Side-chain replacements in a nanobody against ribosomal silencing factor RsfS

The site on Bacteroidales RsfS poses a mixed chemical problem. Aromatic and aliphatic side chains from helices and strands lie among amides and arginines, so a binder has to cover greasy surface while accommodating polar groups that would otherwise face water. The binder here is a 117-residue nanobody. All structures and binding outcomes below are computed predictions, with no measurements behind them.

Target sequence: MDIAKKELETIAMAMLDKRAKNVISLDLRKIGTAIADYFVICNADSTTNVAAICDNIEKEMEEKCGRSVVRMQGKENAFWVIMDYADIVIHIFQTQYREFYRLEDLWADAVKTDYKDDEPDGE

Starting nanobody: QLQLVESGGGLVQAGGSMRLSCAASGSISGAIMGWHRQAPGKQRELVAAIPGDRILYDDSVKGRFTISRDNTKNTVYLQMNSLKVEDTAVYYCARLRYRDYELDEYWGQGTQVTVSS

The predicted pose of the binder on its target:
């Protein structure tokens, strides 16, 4: 399995397990000014749930991928949490904050993948 | 480090008005400036934010509160009208700027707003 694909799926599933909304990844590798290879983005309606999503991602990335976050910002107040794994940067927003920043609009040329838990895999 | 200092809080009767100010020790250009509040025993919640040419209000304050900014004075204001007892909280000014894959997040010390019936 492609290591990046496994890691992106691990992050997305950890988000969905905690009821994250609007879970997407952006493949930035074809964008010449981007430093990270991927963004993974989601939101939740409460800061308690934003923090819970962050905790679950840390746990699942360590257990399934053997990776620890390099740098984490914003978790204390949990309106916008950034989990930096160097090649993958994770953005977890409180819902109102996501509407502000429109990160996917700034990176409109990125290849976007949507993650949904209500569409069964393997039909 | 950048500092944010709130002022203008205090006691006010329901139906009254109050204006909060947040003075920054450095530039606020290019940053999201916002007001949040926290009532006893509750989570801190967004009240209003001004992330450039857009303004966001929580539904509970729409039509009553107005956020504004003065970049030349590095100051953000919250005009609060038609105040209700449920607006009682500590109000915090926040500055967030995402740049170079880094979030700079600063908060003020808070100012108490108490609305009496």
């Amino acid at each position: 399995m492609d290591i990046a694909k496994k890691e992106l799926e691990t992050i997305a599933m950890a988000m969905l397990d905690k009821r994250a909304k609007n879970v997407i990844s952006l493949d930035l590798r074809k964008i010449g000014t981007a430093i990270a290879d991927y963004f993974v983005i989601c939101n939740a309606d409460s800061t308690t749930n934003v923090a819970a999503i962050c905790d679950n991602i840390e746990k699942e990335m360590e257990e399934k991928c053997g990776r620890s976050v390099v740098r984490m910002q914003g978790k204390e107040n949990a309106f916008w949490v950034i989990m930096d794994y160097a090649d993958i940067v994770i953005h977890i927003f409180q819902t109102q904050y996501r509407e502000f920043y429109r990160l996917e609009d700034l990176w409109a040329d990125a290849v976007k993948t949507d993650y949904k838990d209500d569409e069964p895999d393997g039909e | 480090q950048l500092q944010l200092v709130e002022s203008g809080g205090g006691l006010v009767q329901a139906g009254g008005s109050m204006r909060l100010s947040c003075a920054a020790s450095g530039s606020i250009s290019g940053a999201i400036m916002g007001w949040h509040r926290q009532a006893p025993g509750k989570q801190r919640e967004l009240v209003a934010a001004i992330p450039g040419d857009r303004i966001l209000y929580d539904d509970s304050v729409k039509g009553r509160f107005t956020i504004s900014r003065d970049n030349t004075k590095n100051t953000v204001y919250l005009q609060m009208n038609s105040l209700k007892v449920e607006d009682t909280a500590v109000y915090y000014c926040a500055r967030l700027r995402y740049r170079d894959y880094e979030l700079d997040e600063y908060w003020g010390q808070g100012t108490q707003v108490t609305v009496s019936s």

Numbering runs sequentially along each chain, without an antibody scheme. Every replacement is made in the reference, meaning the best design so far.

Trial 1. Glu105Asn changes a CDR3 residue that hydrogen-bonds to target Asn77. It is worth a look, because it is predicted to impair binding relative to the starting design. The variant cannot be placed reliably on the target, so any explanation based on the shorter, neutral side chain is a guess. Glu105 stays.

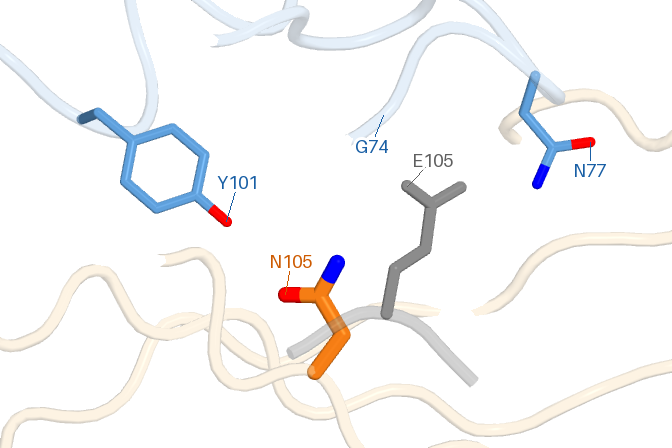
Glu105Asn, with the old side chain in gray, the new one in orange, and target Gly74, Asn77 and Tyr101 in blue. In every panel, a dashed line is a polar contact in that particular model; the discussion ignores those that don't recur across predictions.

Trial 2. Leu96Ile alters a CDR3 side chain resting against target Tyr97. The predicted outcome is a gain, and this variant becomes the reference. Isoleucine keeps Tyr97 and also reaches target Trp80. Elsewhere, binder Tyr101 adds a backbone hydrogen bond to target Gln73, while binder Leu56 leaves target Gln96. Moving the branch closer to the backbone may fit this aromatic patch better.

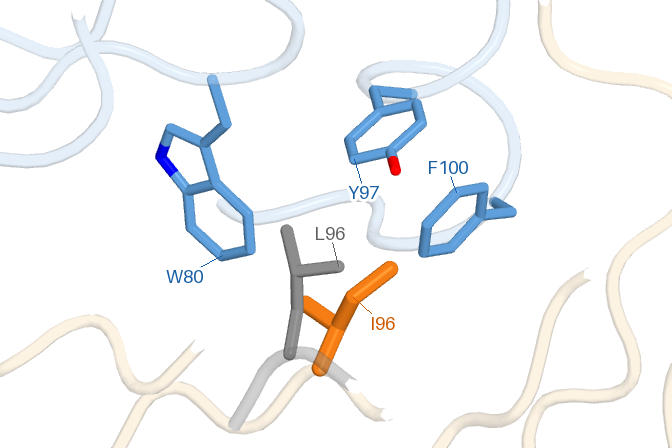
Leu96Ile beside target Trp80, Tyr97 and Phe100.

Trial 3. Glu102Arg reverses the charge of a CDR3 residue that forms a salt bridge with target Arg71. Edited this way, the nanobody is expected to bind less strongly, so the reference stands. The new arginine lies against Arg71, and binder Tyr101 loses its backbone bond to target Gln73, although binder Leu56 regains target Gln96. Repulsion between the arginines is a plausible cost in this version of the loop.

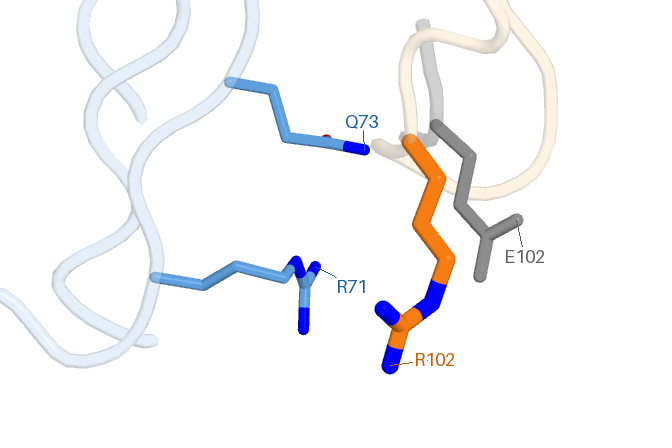
Glu102Arg with target Arg71 and Gln73.

Trial 4. Tyr101Ile replaces a CDR3 tyrosine that touches target Ile35 and Phe39, hydrogen-bonds to the Ile35 backbone, and uses its own backbone to bond with target Arg71 and Gln73. In the model, the variant looks like a worse binder than the reference and is dropped. Isoleucine contacts target Ile35 and Val89 and keeps the Gln73 bond, but the Phe39 contact and the other hydrogen bonds disappear. Those losses may matter in this background, though they do not show that the position needs a ring.

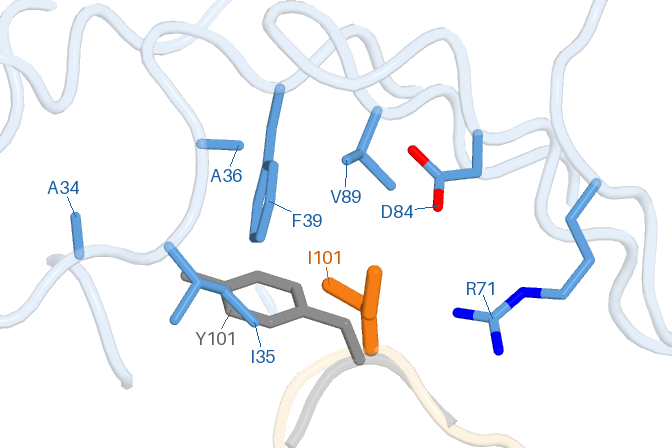
Tyr101Ile among target residues including Ile35, Phe39, Arg71 and Val89.

Trial 5. Ile55Thr puts a small polar side chain at a CDR2 position with no consistent target contact. The predicted call: it does essentially nothing to binding, and Ile55 stays. Threonine does not engage the target either, which probably explains the indifference.

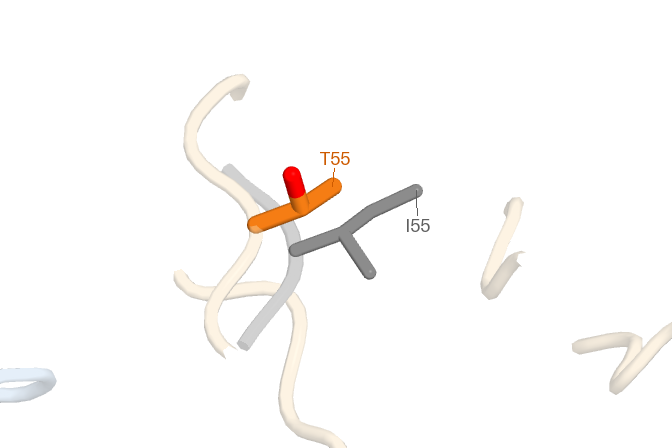
Ile55Thr, with no target residue near enough to draw.

Trial 6. Glu102Thr removes the CDR3 carboxylate that pairs with target Arg71. It deserves a look, because it hardly moves predicted binding, and the reference is unchanged. Threonine only grazes target Arg71 and Gln73. The salt bridge therefore seems to contribute little overall, perhaps because pairing two charges barely repays the cost of taking water away from them.

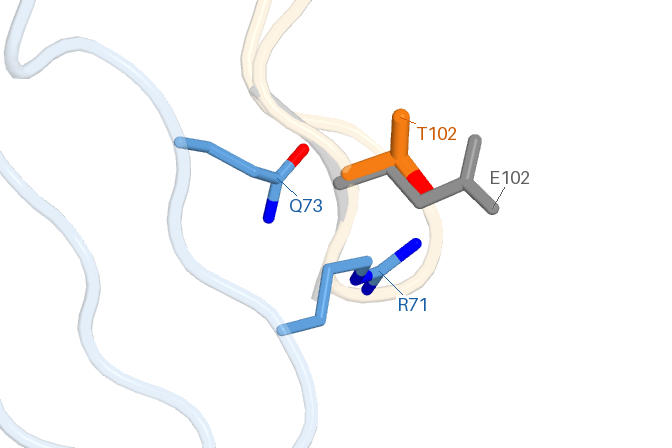
Glu102Thr with target Arg71 and Gln73.

Trial 7. Arg54Glu changes a CDR2 arginine that hydrogen-bonds to the backbone of target Glu99 and Phe100, leans on Phe100, and sits near the like charge of target Arg102. Against the reference, the computed outcome is a wash, so Arg54 stays. Glutamate makes a salt bridge with target Arg102 but gives up the old contacts, and binder Tyr101 loses its backbone bond to target Gln73. Better charge pairing may simply cancel against the lost interactions.

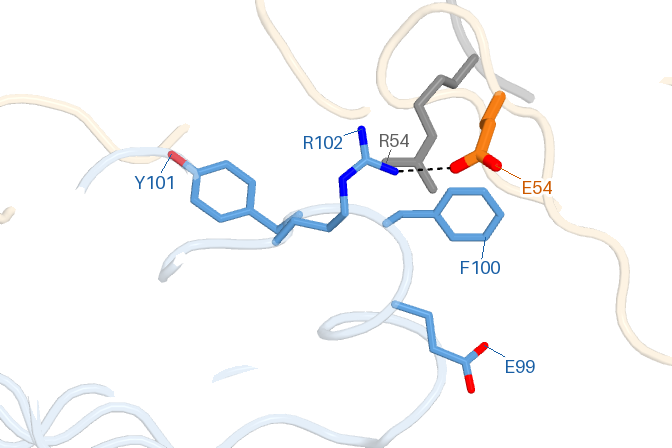
Arg54Glu alongside target Glu99, Phe100, Tyr101 and Arg102.

Trial 8. Ile32Met lengthens a CDR1 side chain that contacts target Phe100 and Tyr101. With this replacement, the nanobody is predicted to bind about as strongly as before, and it is not carried forward. Methionine retains only Phe100, suggesting that the contact with target Tyr101 is not critical from this position.

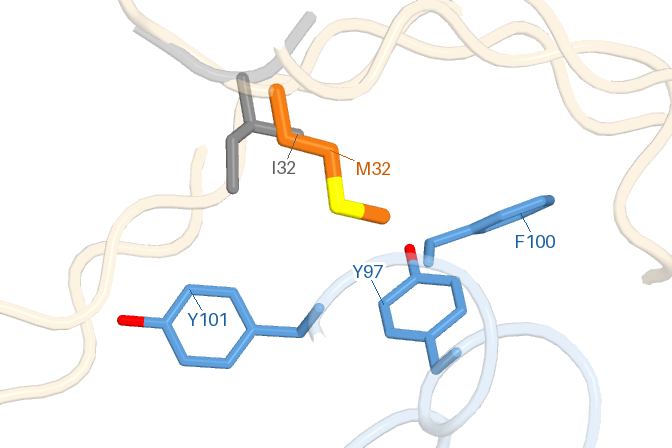
Ile32Met near target Tyr97, Phe100 and Tyr101.

Trial 9. Leu103Ile reshapes a CDR3 residue that nestles against target Gln73 and Trp80 and bonds to Gln73 through its backbone. The modelled variant looks like a far worse binder than the reference, and Leu103 stays. No dependable bound arrangement emerges, so there are no new contacts to interpret. Since the two side chains are similarly hydrophobic isomers, shape is the likely issue: a branch next to the backbone may not fit here.

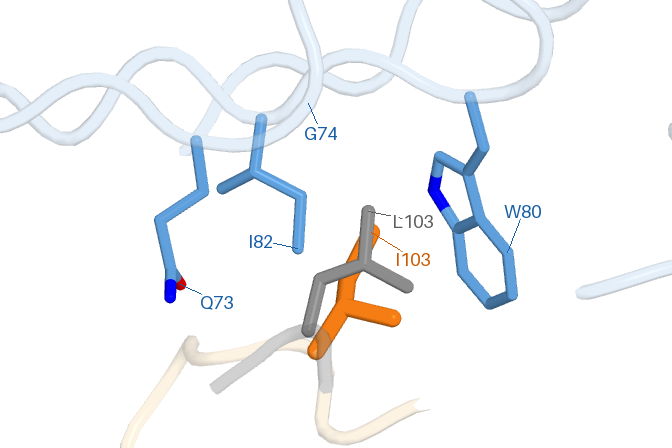
Leu103Ile with target Gln73, Gly74, Trp80 and Ile82.

Trial 10. Tyr98Phe removes the hydroxyl from a CDR3 ring surrounded by target Trp80, Ile82, His91, Tyr101 and Leu103. The prediction: it reduces binding, so tyrosine is retained. Phenylalanine keeps all those neighbours except Leu103 and makes a backbone hydrogen bond to target Tyr101. However, binder Arg44 leaves target Phe79, and binder Tyr101 loses its bond to target Gln73. The hydroxyl may help fill the pocket and seat the loop.

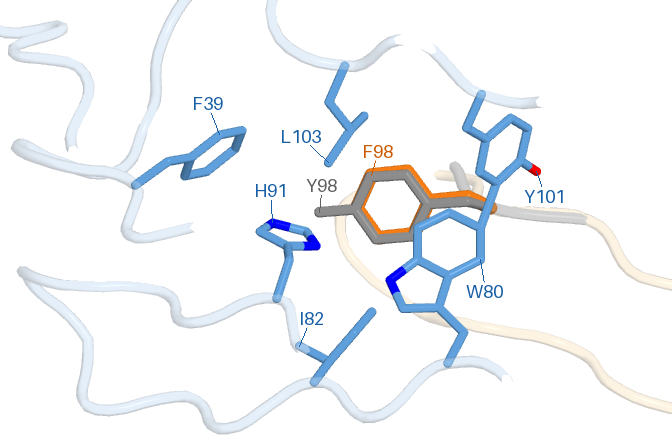
Tyr98Phe among target Phe39, Trp80, Ile82, His91, Tyr101 and Leu103.

Trial 11. Leu56Phe enlarges a CDR2 side chain lying on target Phe100. It merits a look, because it improves predicted binding, and the variant becomes the reference. The ring covers both target Gln96 and Phe100. Binder Ile96 and Arg97 pick up contacts with target Tyr101, while binder His36 loses its packing against target Tyr97 and binder Arg54 and Asp58 lose hydrogen bonds. Broader aromatic packing plausibly outweighs these losses.

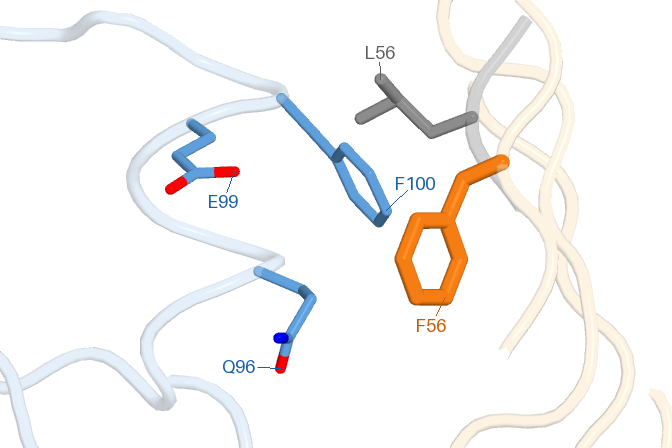
Leu56Phe beside target Gln96, Glu99 and Phe100.

Trial 12. Tyr101Ser shrinks the CDR3 residue that now touches target Ile35 and Phe39 and makes a backbone bond to target Arg71. The predicted outcome is neither a gain nor a loss, and the reference holds. Serine makes only glancing contact with target Ile35 and Gln73. The binder His36, Arg54 and Asp58 contacts lost in trial 11 return, while those gained by Ile96 and Arg97 go. The ring appears dispensable here, possibly because the rest of the interface readjusts.

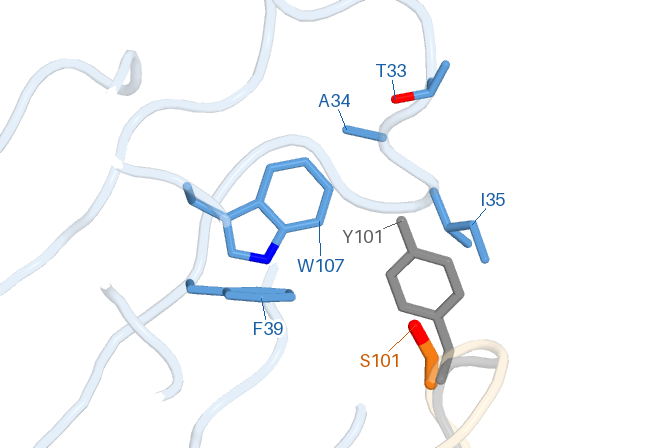
Tyr101Ser with target residues including Ala34, Ile35 and Phe39.

Trial 13. Pro51Tyr replaces a CDR2 proline in contact with target Phe100. So edited, the nanobody is expected to bind more strongly, and this becomes the reference. Tyrosine spans target Phe100 and Tyr101, and binder Arg54 gains hydrogen bonds to the backbone of both. Binder Leu46, Ile96 and Arg97 give up contacts with the same pair. The larger ring probably covers this aromatic surface better, and removing proline may also let CDR2 settle differently.

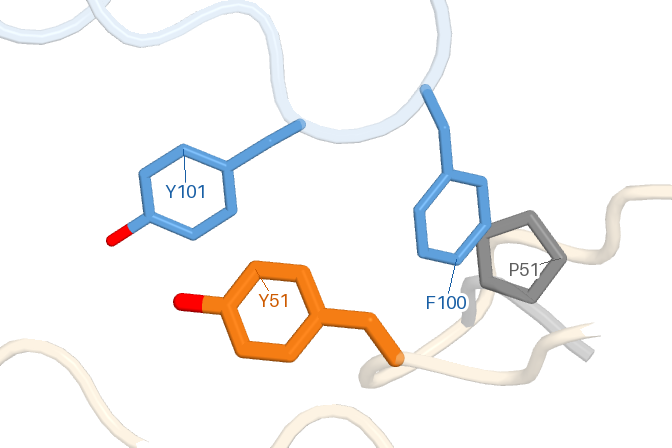
Pro51Tyr with target Phe100 and Tyr101.

Trial 14. Tyr101Val and Glu102Arg are made together in CDR3. The tyrosine touches target Ile35 and Phe39 and bonds to the Ile35 backbone, while the glutamate forms a salt bridge with target Arg71. The double variant looks like a better binder in the model and becomes the reference. Valine fits against target Ile35, Phe39 and Val89, arginine lies along Arg71 despite the like charge, and binder Ile32 gains target Tyr97. Compact hydrophobic packing may offset the repulsion, but neither replacement can take the credit: valine is not tested alone, and arginine alone fares worse in an earlier background.

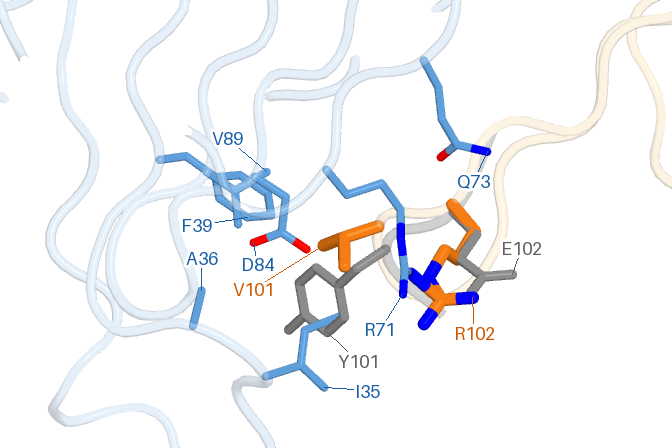
Tyr101Val and Glu102Arg with target residues including Ile35, Phe39, Arg71 and Val89.

Trial 15. Leu103Lys puts a charge at the CDR3 position that now contacts target Gln73, Trp80 and Ile82, with a backbone bond to Gln73. The predicted call: it sharply reduces binding, and leucine stays. Lysine preserves those contacts and even bonds to the Trp80 backbone, though binder Ile32, Arg44 and Asp58 lose interactions. Partly burying a charge on hydrophobic surface probably costs much more than the new bond returns.

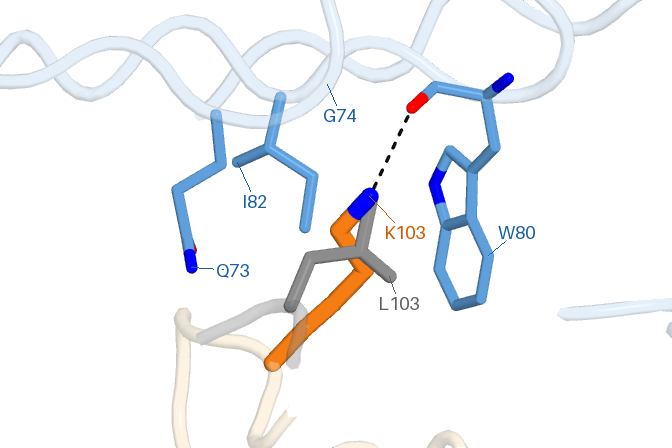
Leu103Lys beside target Gln73, Gly74, Trp80 and Ile82.

Trial 16. Leu103Arg replaces the same leucine, seated on target Gln73, Trp80 and Ile82. It is worth examining, because it is predicted to impair binding severely, leaving the reference in place. Arginine touches Trp80 and Ile82 and bonds to the Trp80 backbone, but loses Gln73. Framework hydrogen bonds from binder His36 to target Tyr97 and from binder Gln43 to target Thr48 also vanish. A bulky charged group seems poorly suited to this patch and may shift the whole binder.

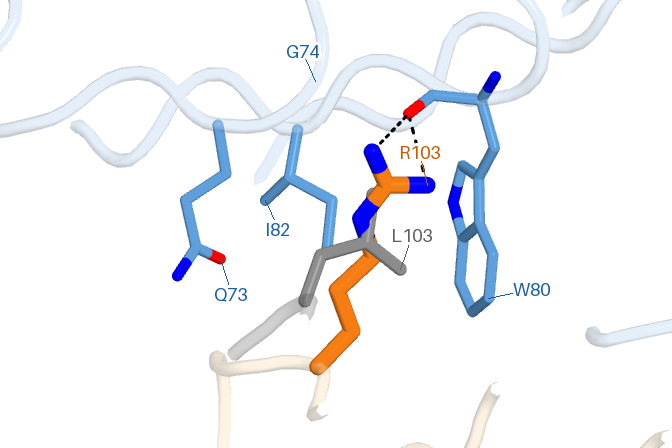
Leu103Arg beside target Gln73, Gly74, Trp80 and Ile82.

The best design overall comes from trial 14 and carries Pro51Tyr, Leu56Phe, Leu96Ile, Tyr101Val and Glu102Arg. It is predicted to bind far better than the starting nanobody, and its interface is modelled with confidence.

Final sequence: QLQLVESGGGLVQAGGSMRLSCAASGSISGAIMGWHRQAPGKQRELVAAIYGDRIFYDDSVKGRFTISRDNTKNTVYLQMNSLKVEDTAVYYCARIRYRDVRLDEYWGQGTQVTVSS

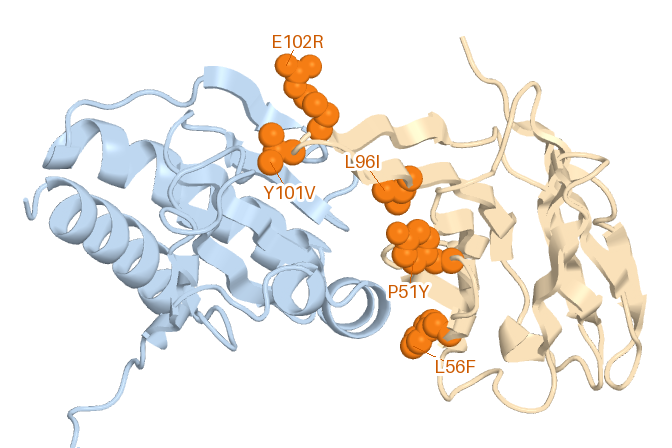
The final complex, with the target in pale blue, the binder in pale orange, and side chains that differ from the start as orange spheres.

For this target, the predictions favor closely fitted hydrophobic side chains in two main areas. Over the target strands bearing Trp80 and Ile82, they favor binder Tyr98, hydroxyl included, and especially binder Leu103. Along the target's helical stretch from Gln96 to Tyr101, they favor aromatic rings at binder positions 51 and 56 and isoleucine at 96. Binder Val101 and Arg102 are supported as a pair, with the valine facing target Ile35, Phe39 and Val89.

Among the polar contacts, the predictions favor keeping binder Glu105 opposite target Asn77, while salt bridges from binder positions 54 and 102 bring no clear advantage. Framework His36, Gln43, Arg44, Leu46 and Trp107 also meet the target, but their preferences are untested. The clearest things to avoid are isoleucine or a positive charge at binder position 103, even when the charged side chain offers an extra hydrogen bond.